# Reshaping a nanobody against a thioredoxin-like fold

The surface this nanobody covered combined a helix, where charged side chains sat beside leucines, with neighbouring loops carrying aromatic and acidic residues. It belonged to a thioredoxin-like fold domain-containing protein from a Chloroflexota bacterium. All structures and binding effects described here were predicted by computer, and none was measured.

Target sequence: MDMFGDFQCPACGEFARTIEPMFMQRYVDTGKVAFVWHDYTWIGDESVTAAQAARCAGRQGQFWAYHDYLYGHQRGENAGQFSRANLEAFAGVLGLDTTAFNLCMELEPDVSAIRESLNRGLARGVEVTPSFLINGDLKIGAPPINRLAALVDAYLARSPAP

Starting nanobody: QVKLEESGGGLVQAGGSLRLSCAASGSLGRYNLMGWFRQAPGKEREFVADIEGRTGSTYYADSVKGRFTIYRDNYKNTVYLQMNSLKPEDTAVYYCNALEINTKRVYWGQGTQVTVSS

Modelled complex:
């Protein structure tokens, strides 16, 4: 399952806190489904900065821990919550190597990849976050876990080899 | 409602040039990104170029780097795509799009045909 999200999006945050943990446990941790994050940084400049921060954490093997932390600490959109200073402080709270993290944030090595990810989402017809590709089919918004499970189970039944 | 109107498409020989225009309703400062995508017959839509509304920062697909230039005119509320050294593989319908700040809306133009003959 591919997810298109923005770290500033409230609906993405709701999915990450309420649905994603159960989806991970049921399908991803069991090896039934691959879950792939795609940046869709459409809300503003702090979306791009937050996406870079998560990728900097990912360079230390901590992408998902940082991803979940951002969604637990949303405070408005383009309002300074995901400033570089705050994103570096979050890395400290999570116990990351802050020297390496802060250098990564200064160099911004993934800005082109983040912009490419947004453009791939746009090319595929993504117009809101969260959006999902489930076996190549675009689904708009975050369904309830029972609907998401039914969709995924239906695709797994059609493709019994994982 | 935002309305995007593309113009400037047409038929051109390989090696030629065209300039596409995307006129937007309202100020260009309303948009995070404005850009161009294209779709050839039987192919998926693909990214061509974009420009940031606030900074003017540009980004290009590898297939068009050095040949295409995106730029804007804030007085005319228009984004342009200058296409030089055109190749037959550039033949497609070209779509303008815009991402509006604070409304979280994506807008698409109707498309303009570009045909490059060999």
């Amino acid at each position: 399952m591919d997810m298109f999200g923005d770290f500033q999006c409230p609906a993405c945050g709701e999915f990450a806190r309420t649905i994603e943990p159960m989806f991970m446990q049921r399908y991803v941790d069991t090896g039934k489904v691959a879950f792939v994050w795609h940046d869709y940084t459409w809300i503003g400049d702090e979306s791009v900065t937050a996406a870079q921060a998560a990728r900097c954490a990912g360079r230390q093997g901590q992408f998902w821990a940082y991803h979940d932390y951002l969604y637990g600490h949303q405070r408005g959109e383009n309002a300074g919550q995901f400033s570089r200073a705050n994103l570096e402080a979050f890395a400290g709270v999570l116990g990351l190597d802050t020297t390496a993290f802060n250098l990564c944030m200064e160099l911004e090595p993934d800005v082109s990849a983040i912009r490419e990810s947004l453009n791939r989402g746009l090319a595929r017809g993504v117009e809101v976050t969260p959006s999902f590709l489930i076996n190549g089919d675009l689904k708009i918004g975050a369904p309830p876990i029972n609907r998401l499970a039914a969709l995924v189970d239906a695709y797994l039944a059609r493709s019994p080899a994982p | 409602q935002v309305k995007l109107e593309e113009s400037g498409g047409g038929l051109v020989q390989a090696g030629g040039s065209l300039r596409l225009s995307c006129a937007a309703s309202g100020s260009l400062g309303r948009y995070n990104l404005m850009g161009w995508f294209r779709q050839a017959p039987g192919k998926e839509r693909e990214f061509v170029a974009d420009i940031e509304g606030r900074t003017g920062s540009t980004y290009y697909a590898d297939s068009v780097k050095g040949r295409f230039t995106i730029y804007r005119d804030n007085y005319k509320n228009t984004v342009y795509l200058q296409m030089n050294s055109l190749k037959p593989e550039d033949t497609a319908v070209y779509y303008c799009n815009a991402l509006e700040i604070n409304t979280k809306r994506v807008y698409w133009g109707q498309g303009t045909q570009v045909t490059v003959s060999s």

Numbering runs sequentially along each chain rather than following an antibody scheme. Each round was compared with the reference, the best design up to that point.

## Round 1: D50R

The binder's Asp50, in CDR2, formed a salt bridge with the target's Arg115 and a hydrogen bond to Asn119. With arginine there, the design ranked far worse. The hydrogen bond survived, but the bridge disappeared, as did contacts from the binder's Glu52 and Ser57 to Arg115. Two facing positive charges probably unsettled this patch.

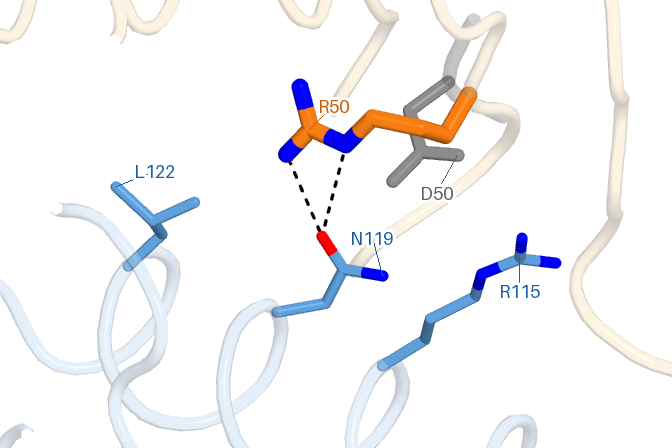
D50R beside the target's Arg115, Asn119 and Leu122, with the old side chain gray, the new one orange and target residues blue. Dashes in these pictures mark polar contacts in a single prediction; the discussion ignores those that don't recur across predictions.

## Round 2: V106S

Val106 in CDR3 rested against the target's Trp42, Leu122 and Glu127. Serine was predicted to impair binding severely. It only grazed these residues, and its polar hydroxyl may have been poorly accommodated in such greasy surroundings.

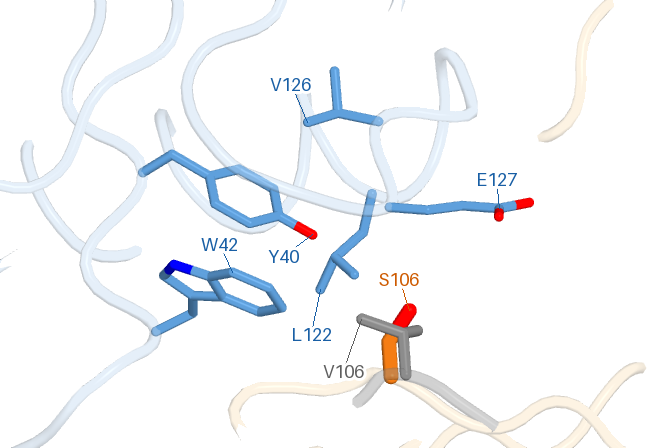
V106S among the target's Tyr40, Trp42, Leu122 and Glu127.

## Round 3: N32S, D50E, Y59W and V106L

The binder's Asn32 had no lasting contact, while Asp50 paired with the target's Arg115. Tyr59 lay along the target's Ser112, Arg115 and Glu116, hydrogen-bonding to the last, and Val106 touched Trp42. The modelled interface deteriorated sharply. Glu50 kept the salt bridge, but Trp59 lost Glu116, Leu106 lost Trp42, and the binder's Glu52 and Ser57 released Arg115. No single change could be blamed.

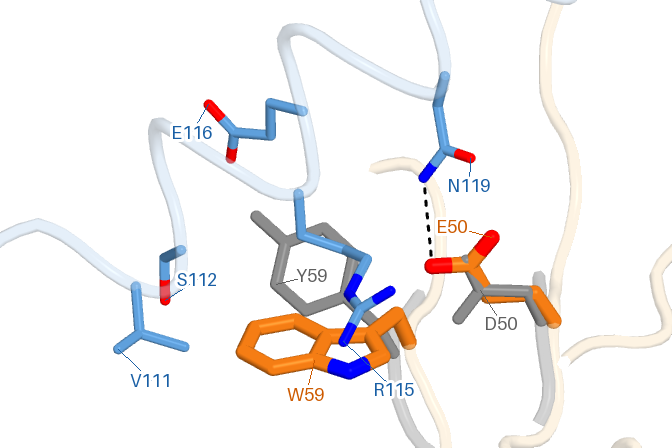
Y59W and D50E near the target's Ser112, Arg115, Glu116 and Asn119.

## Round 4: E52D and T103A

Glu52 in CDR2 formed a salt bridge with the target's Arg115, whereas Thr103 in CDR3 had no stable partner. The pair of changes was predicted to be beneficial, and both entered the reference. The shorter Asp52 scarcely reached Arg115 and Ala103 made no lasting contact, so the contacts did not explain the gain.

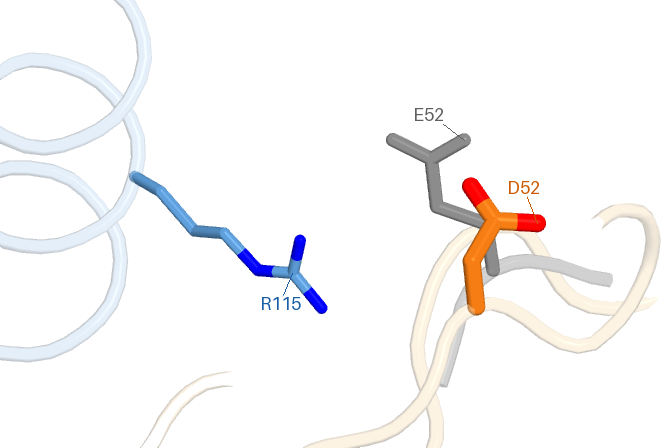
E52D next to the target's Arg115.

## Round 5: G53S

Gly53 in CDR2 did not engage the target. Serine was predicted to be neutral and was not adopted. It found no partner either, suggesting room for a small side chain but little to gain.

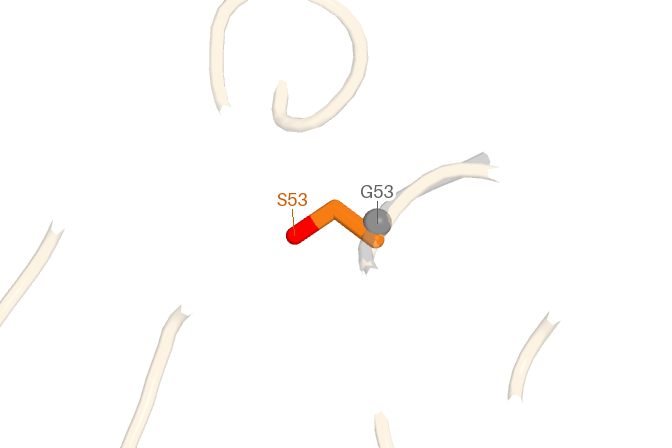
G53S, with no target residue near enough to be drawn.

## Round 6: R54Y and L99F

Arg54 in CDR2 formed a salt bridge with the target's Asp45, and Leu99 in CDR3 nestled against the target's Leu118 and Leu122. This variant ranked far worse and could not be placed reliably on the target. Removing a charge and adding bulk were both plausible causes.

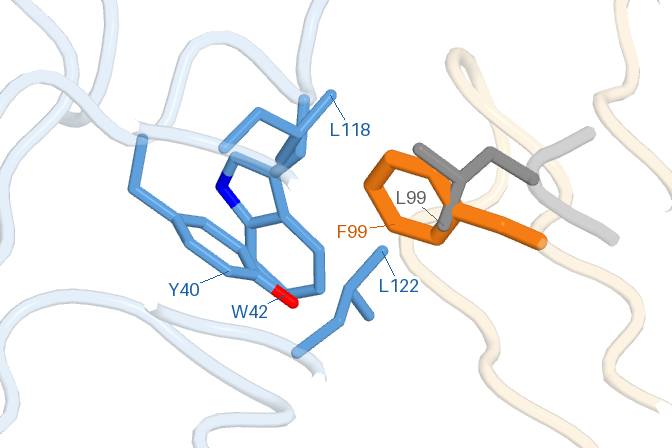
L99F with the target's Tyr40, Trp42, Leu118 and Leu122.

## Round 7: L99F

Here only the binder's Leu99, lying against the target's two leucines, was changed. Phenylalanine alone was predicted to diminish binding greatly. It reached the target's Tyr40 and Trp42 as well, but the binder's Val106 lost touch with Glu127. Despite touching more, the ring probably fitted less well than branched leucine.

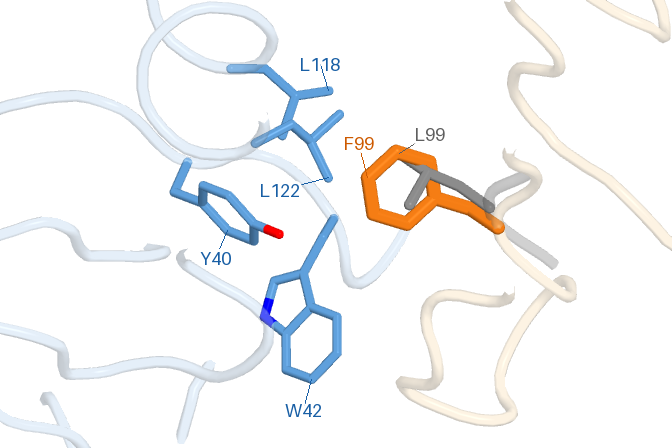
L99F amid the target's Tyr40, Trp42, Leu118 and Leu122.

## Round 8: K104E

Lys104 in CDR3 leaned on the target's Trp42 and Ile43 and paired with Glu77. Reversing its charge was predicted to be deleterious. Glu104 retained the packing but put a negative charge beside Glu77, while the binder's Asp52 came close to the target's Asp45. Repulsion likely outweighed new contacts from the binder's Asn32 and Leu99 to Trp42.

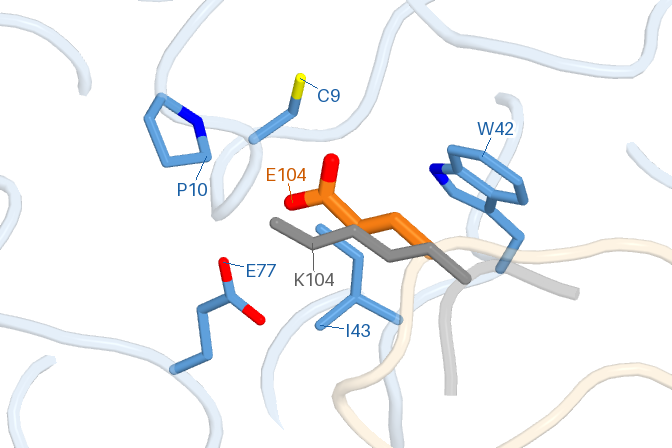
K104E near the target's Trp42, Ile43 and Glu77.

## Round 9: R54H

The binder's Arg54, partner of the target's Asp45, became histidine. The design ranked worse. His54 held no stable contact, probably because it was too short and too weakly charged to sustain the salt bridge.

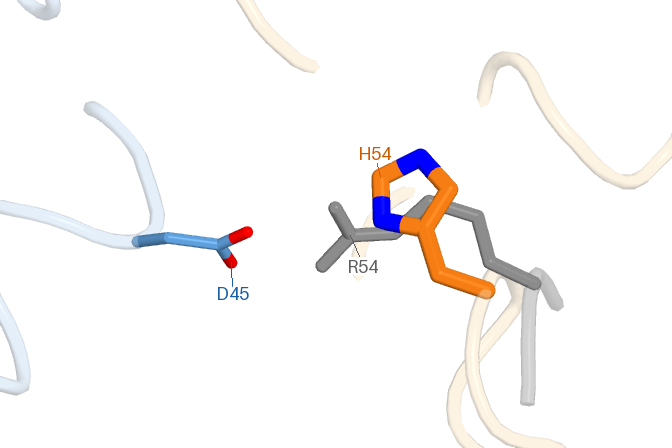
R54H and the target's Asp45.

## Round 10: N32Y

Asn32 in CDR1 only brushed the target's Gly44. Tyrosine left predicted binding about the same, and the reference stood. The ring lay against the target's Trp42 and Gly44 and hydrogen-bonded to Asp45, but the binder's Asp50 and Ser57 lost their hydrogen bonds to the helix. Gains and losses seemed to cancel.

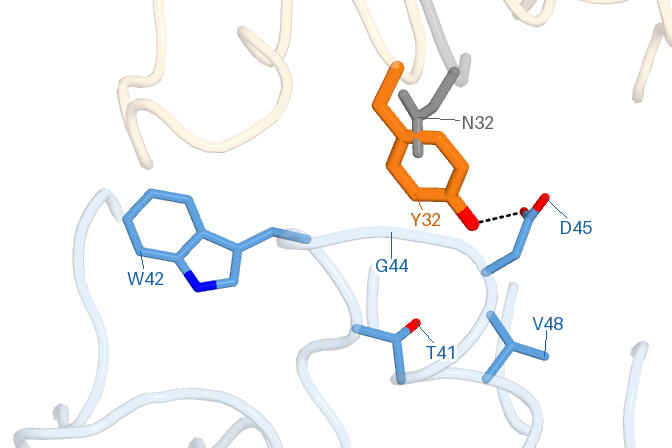
N32Y beside the target's Trp42, Gly44 and Asp45.

## Round 11: R54K

Lysine replaced the binder's Arg54 opposite the target's Asp45. The change was predicted to be neutral and was not kept. Lys54 preserved the salt bridge, suggesting that a long, positive side chain was what mattered.

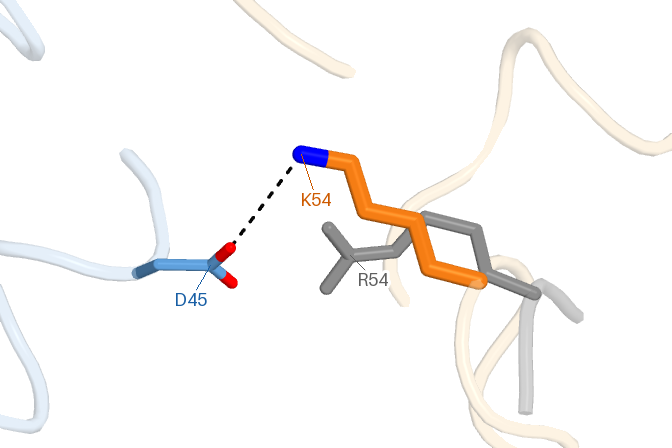
R54K facing the target's Asp45.

## Round 12: L33I, D50Y, S57R and V106T

The binder's Leu33, Asp50 and Ser57 all met the target's Arg115, through packing, a salt bridge and hydrogen bonds respectively, while Val106 sat by Trp42 and Leu122. Together, the changes were predicted to be strongly deleterious. No dependable binding arrangement emerged. Removing an acid and adding a positive charge near Arg115 may have contributed.

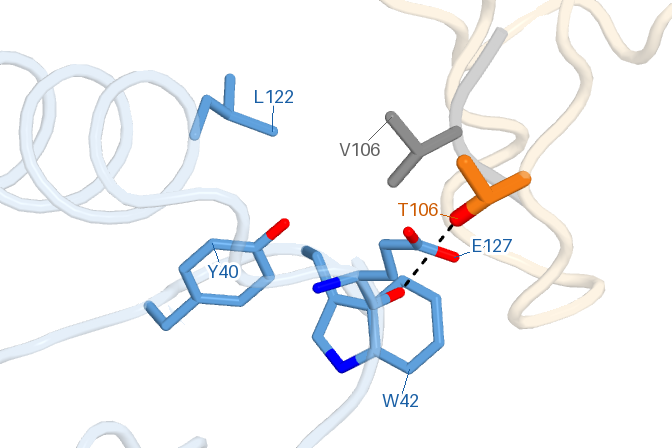
V106T with the target's Tyr40, Trp42, Leu122 and Glu127.

## Round 13: Y59F

In the reference, Tyr59 in CDR2 rested on the target's Arg115 and Glu116. With phenylalanine the design ranked about the same, so tyrosine stayed. Phe59 kept both contacts and also touched Ser112, implying that the hydroxyl was dispensable.

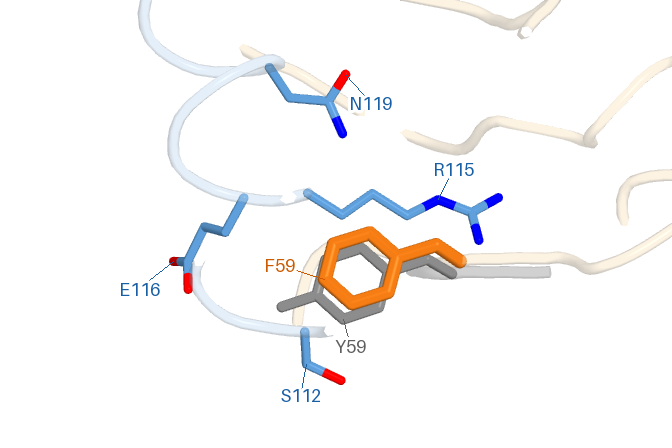
Y59F along the target's Ser112, Arg115 and Glu116.

## Round 14: V106G

Glycine removed the side chain with which the binder's Val106 touched the target's Trp42, Leu122 and Glu127. The modelled interface improved, and this became the reference. Gly106 made no lasting contact, but Tyr31 in CDR1 now lay against the target's Gly44 and Asp45, hydrogen-bonding to the latter. The binder may have settled differently, without the hydroxyl that serine had introduced.

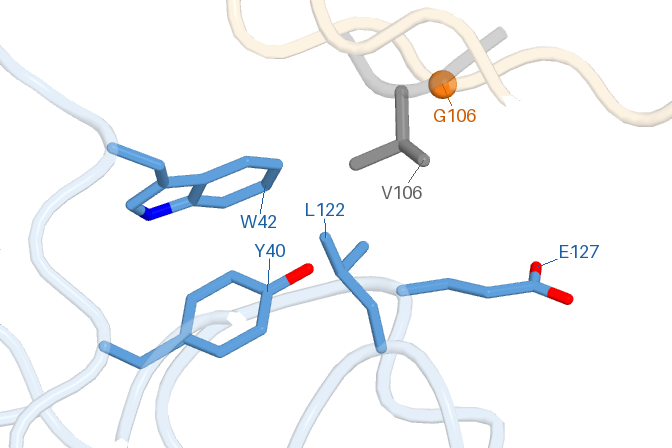
V106G near the target's Tyr40, Trp42, Leu122 and Glu127.

## Round 15: L33I, R54K, S57L and K104I

The binder's Leu33 grazed the target helix, and Ser57 hydrogen-bonded to the target's Arg115. Arg54 and Lys104 paired with the target's Asp45 and Glu77. The combination ranked far worse, with no trustworthy placement. R54K had been tolerated earlier, so suspicion fell on the others, particularly the two that traded polar groups for hydrocarbon.

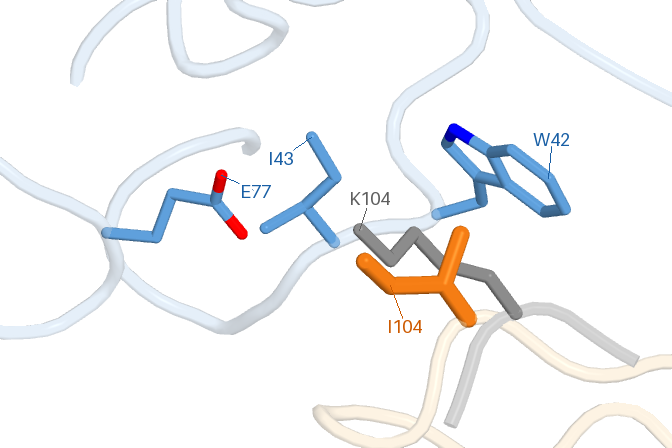
K104I beside the target's Trp42, Ile43 and Glu77.

## Round 16: Y31K and L99M

The binder's Tyr31 engaged the target's Gly44 and Asp45, and Leu99 touched Trp42, Leu118 and Leu122. These changes were predicted to impair binding substantially. Lys31 hardly reached Asp45 despite its opposite charge, and Met99 exchanged Trp42 for Tyr40. Either loss could have been responsible.

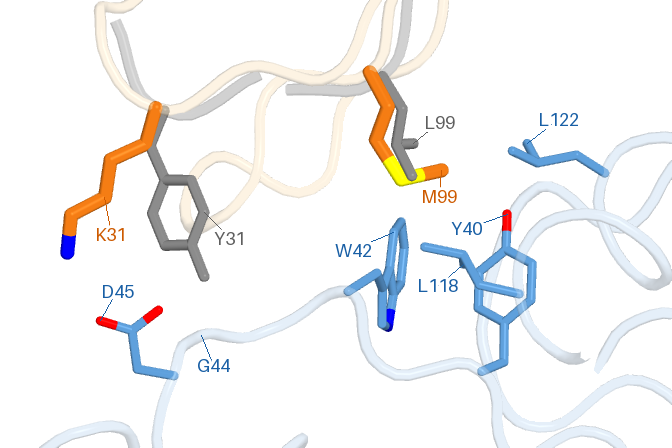
L99M and Y31K with the target's Tyr40, Trp42, Gly44, Asp45, Leu118 and Leu122.

## Round 17: R30S, Y59Q, N102G and G106I

The binder's Arg30 and Gly106 had no stable partners, and Tyr59 lay along the target helix. Asn102 in CDR3 made backbone-to-backbone hydrogen bonds with the target's Trp42 and Ile43, plus a hydrogen bond to Asn78. The set was predicted to boost binding, and all four changes joined the reference.

Gln59 hydrogen-bonded to the backbone of the target's Ser112 and Glu116, Gly102 kept the backbone pairing, and Ile106 settled against Trp42, Leu122 and Glu127. Ser30 remained unengaged. The new contacts apparently outweighed losses that included Lys104's salt bridge to the target's Glu77, though no change could be credited individually.

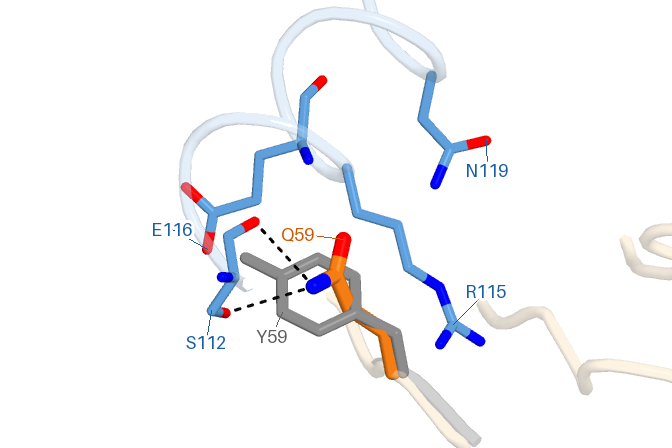
Y59Q along the target's Ser112, Arg115 and Glu116.

## Round 18: D50E, R54T, S57Y and G102D

The binder's Asp50 and Ser57 held the target's Arg115, Arg54 paired with Asp45, and Gly102 bonded to the backbone of Trp42 and Ile43. The modelled interface deteriorated badly. Glu50 and Thr54 formed neither salt bridge, Tyr57 only skimmed the helix, and Asp102 swapped the backbone pairing for a hydrogen bond to the target's Asn78. Lys104 regained its bridge to Glu77, but this apparently could not offset so many losses.

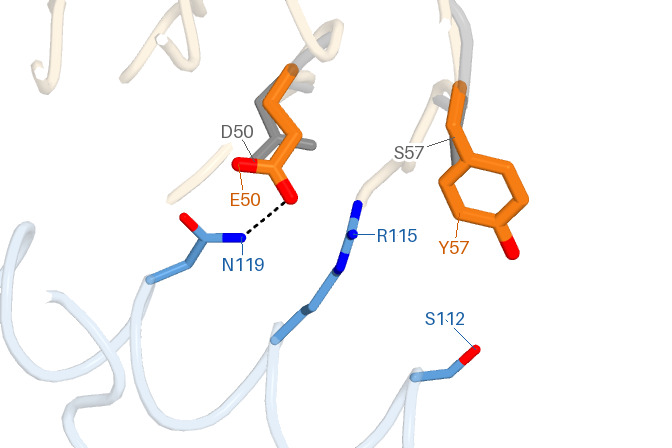
D50E and S57Y near the target's Ser112, Arg115 and Asn119.

## The resulting design

The best design came from round 17 and differed from the start by R30S, E52D, Y59Q, N102G, T103A and V106I. It ranked far better than the starting nanobody, with a confidently predicted interface.

Final sequence: QVKLEESGGGLVQAGGSLRLSCAASGSLGSYNLMGWFRQAPGKEREFVADIDGRTGSTQYADSVKGRFTIYRDNYKNTVYLQMNSLKPEDTAVYYCNALEIGAKRIYWGQGTQVTVSS

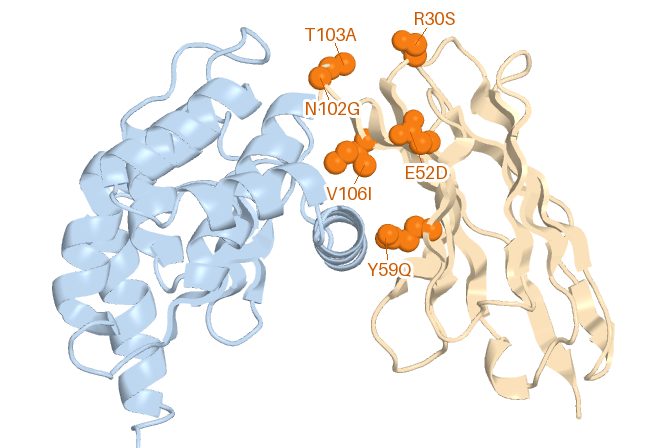
The whole final complex, with the target pale blue, the binder pale orange and side chains that differ from the start shown as orange spheres.

## What this target wants

On the target helix, the predictions favored binder residues Asp50 and Ser57 around Arg115, with Gln59 reaching the backbone nearby. The binder's framework helped too: Phe37, Phe47 and Trp108 covered the stretch from the target's Asn119 to Ala123, Arg45 hydrogen-bonded to its backbone, and Glu44 paired with the target's Arg124.

Around the target's Trp42, they favored leucine at binder position 99 and backbone pairing from position 102. Position 106 accommodated valine, glycine or, alongside other changes, isoleucine. The target's Asp45 was best met by arginine or lysine at 54, supported by the binder's Tyr31.

The predictions argued against arginine at 50, histidine at 54, phenylalanine at 99, glutamate at 104 and serine at 106. They also gave little reason to chase extra contacts at the expense of those already holding the target's Arg115.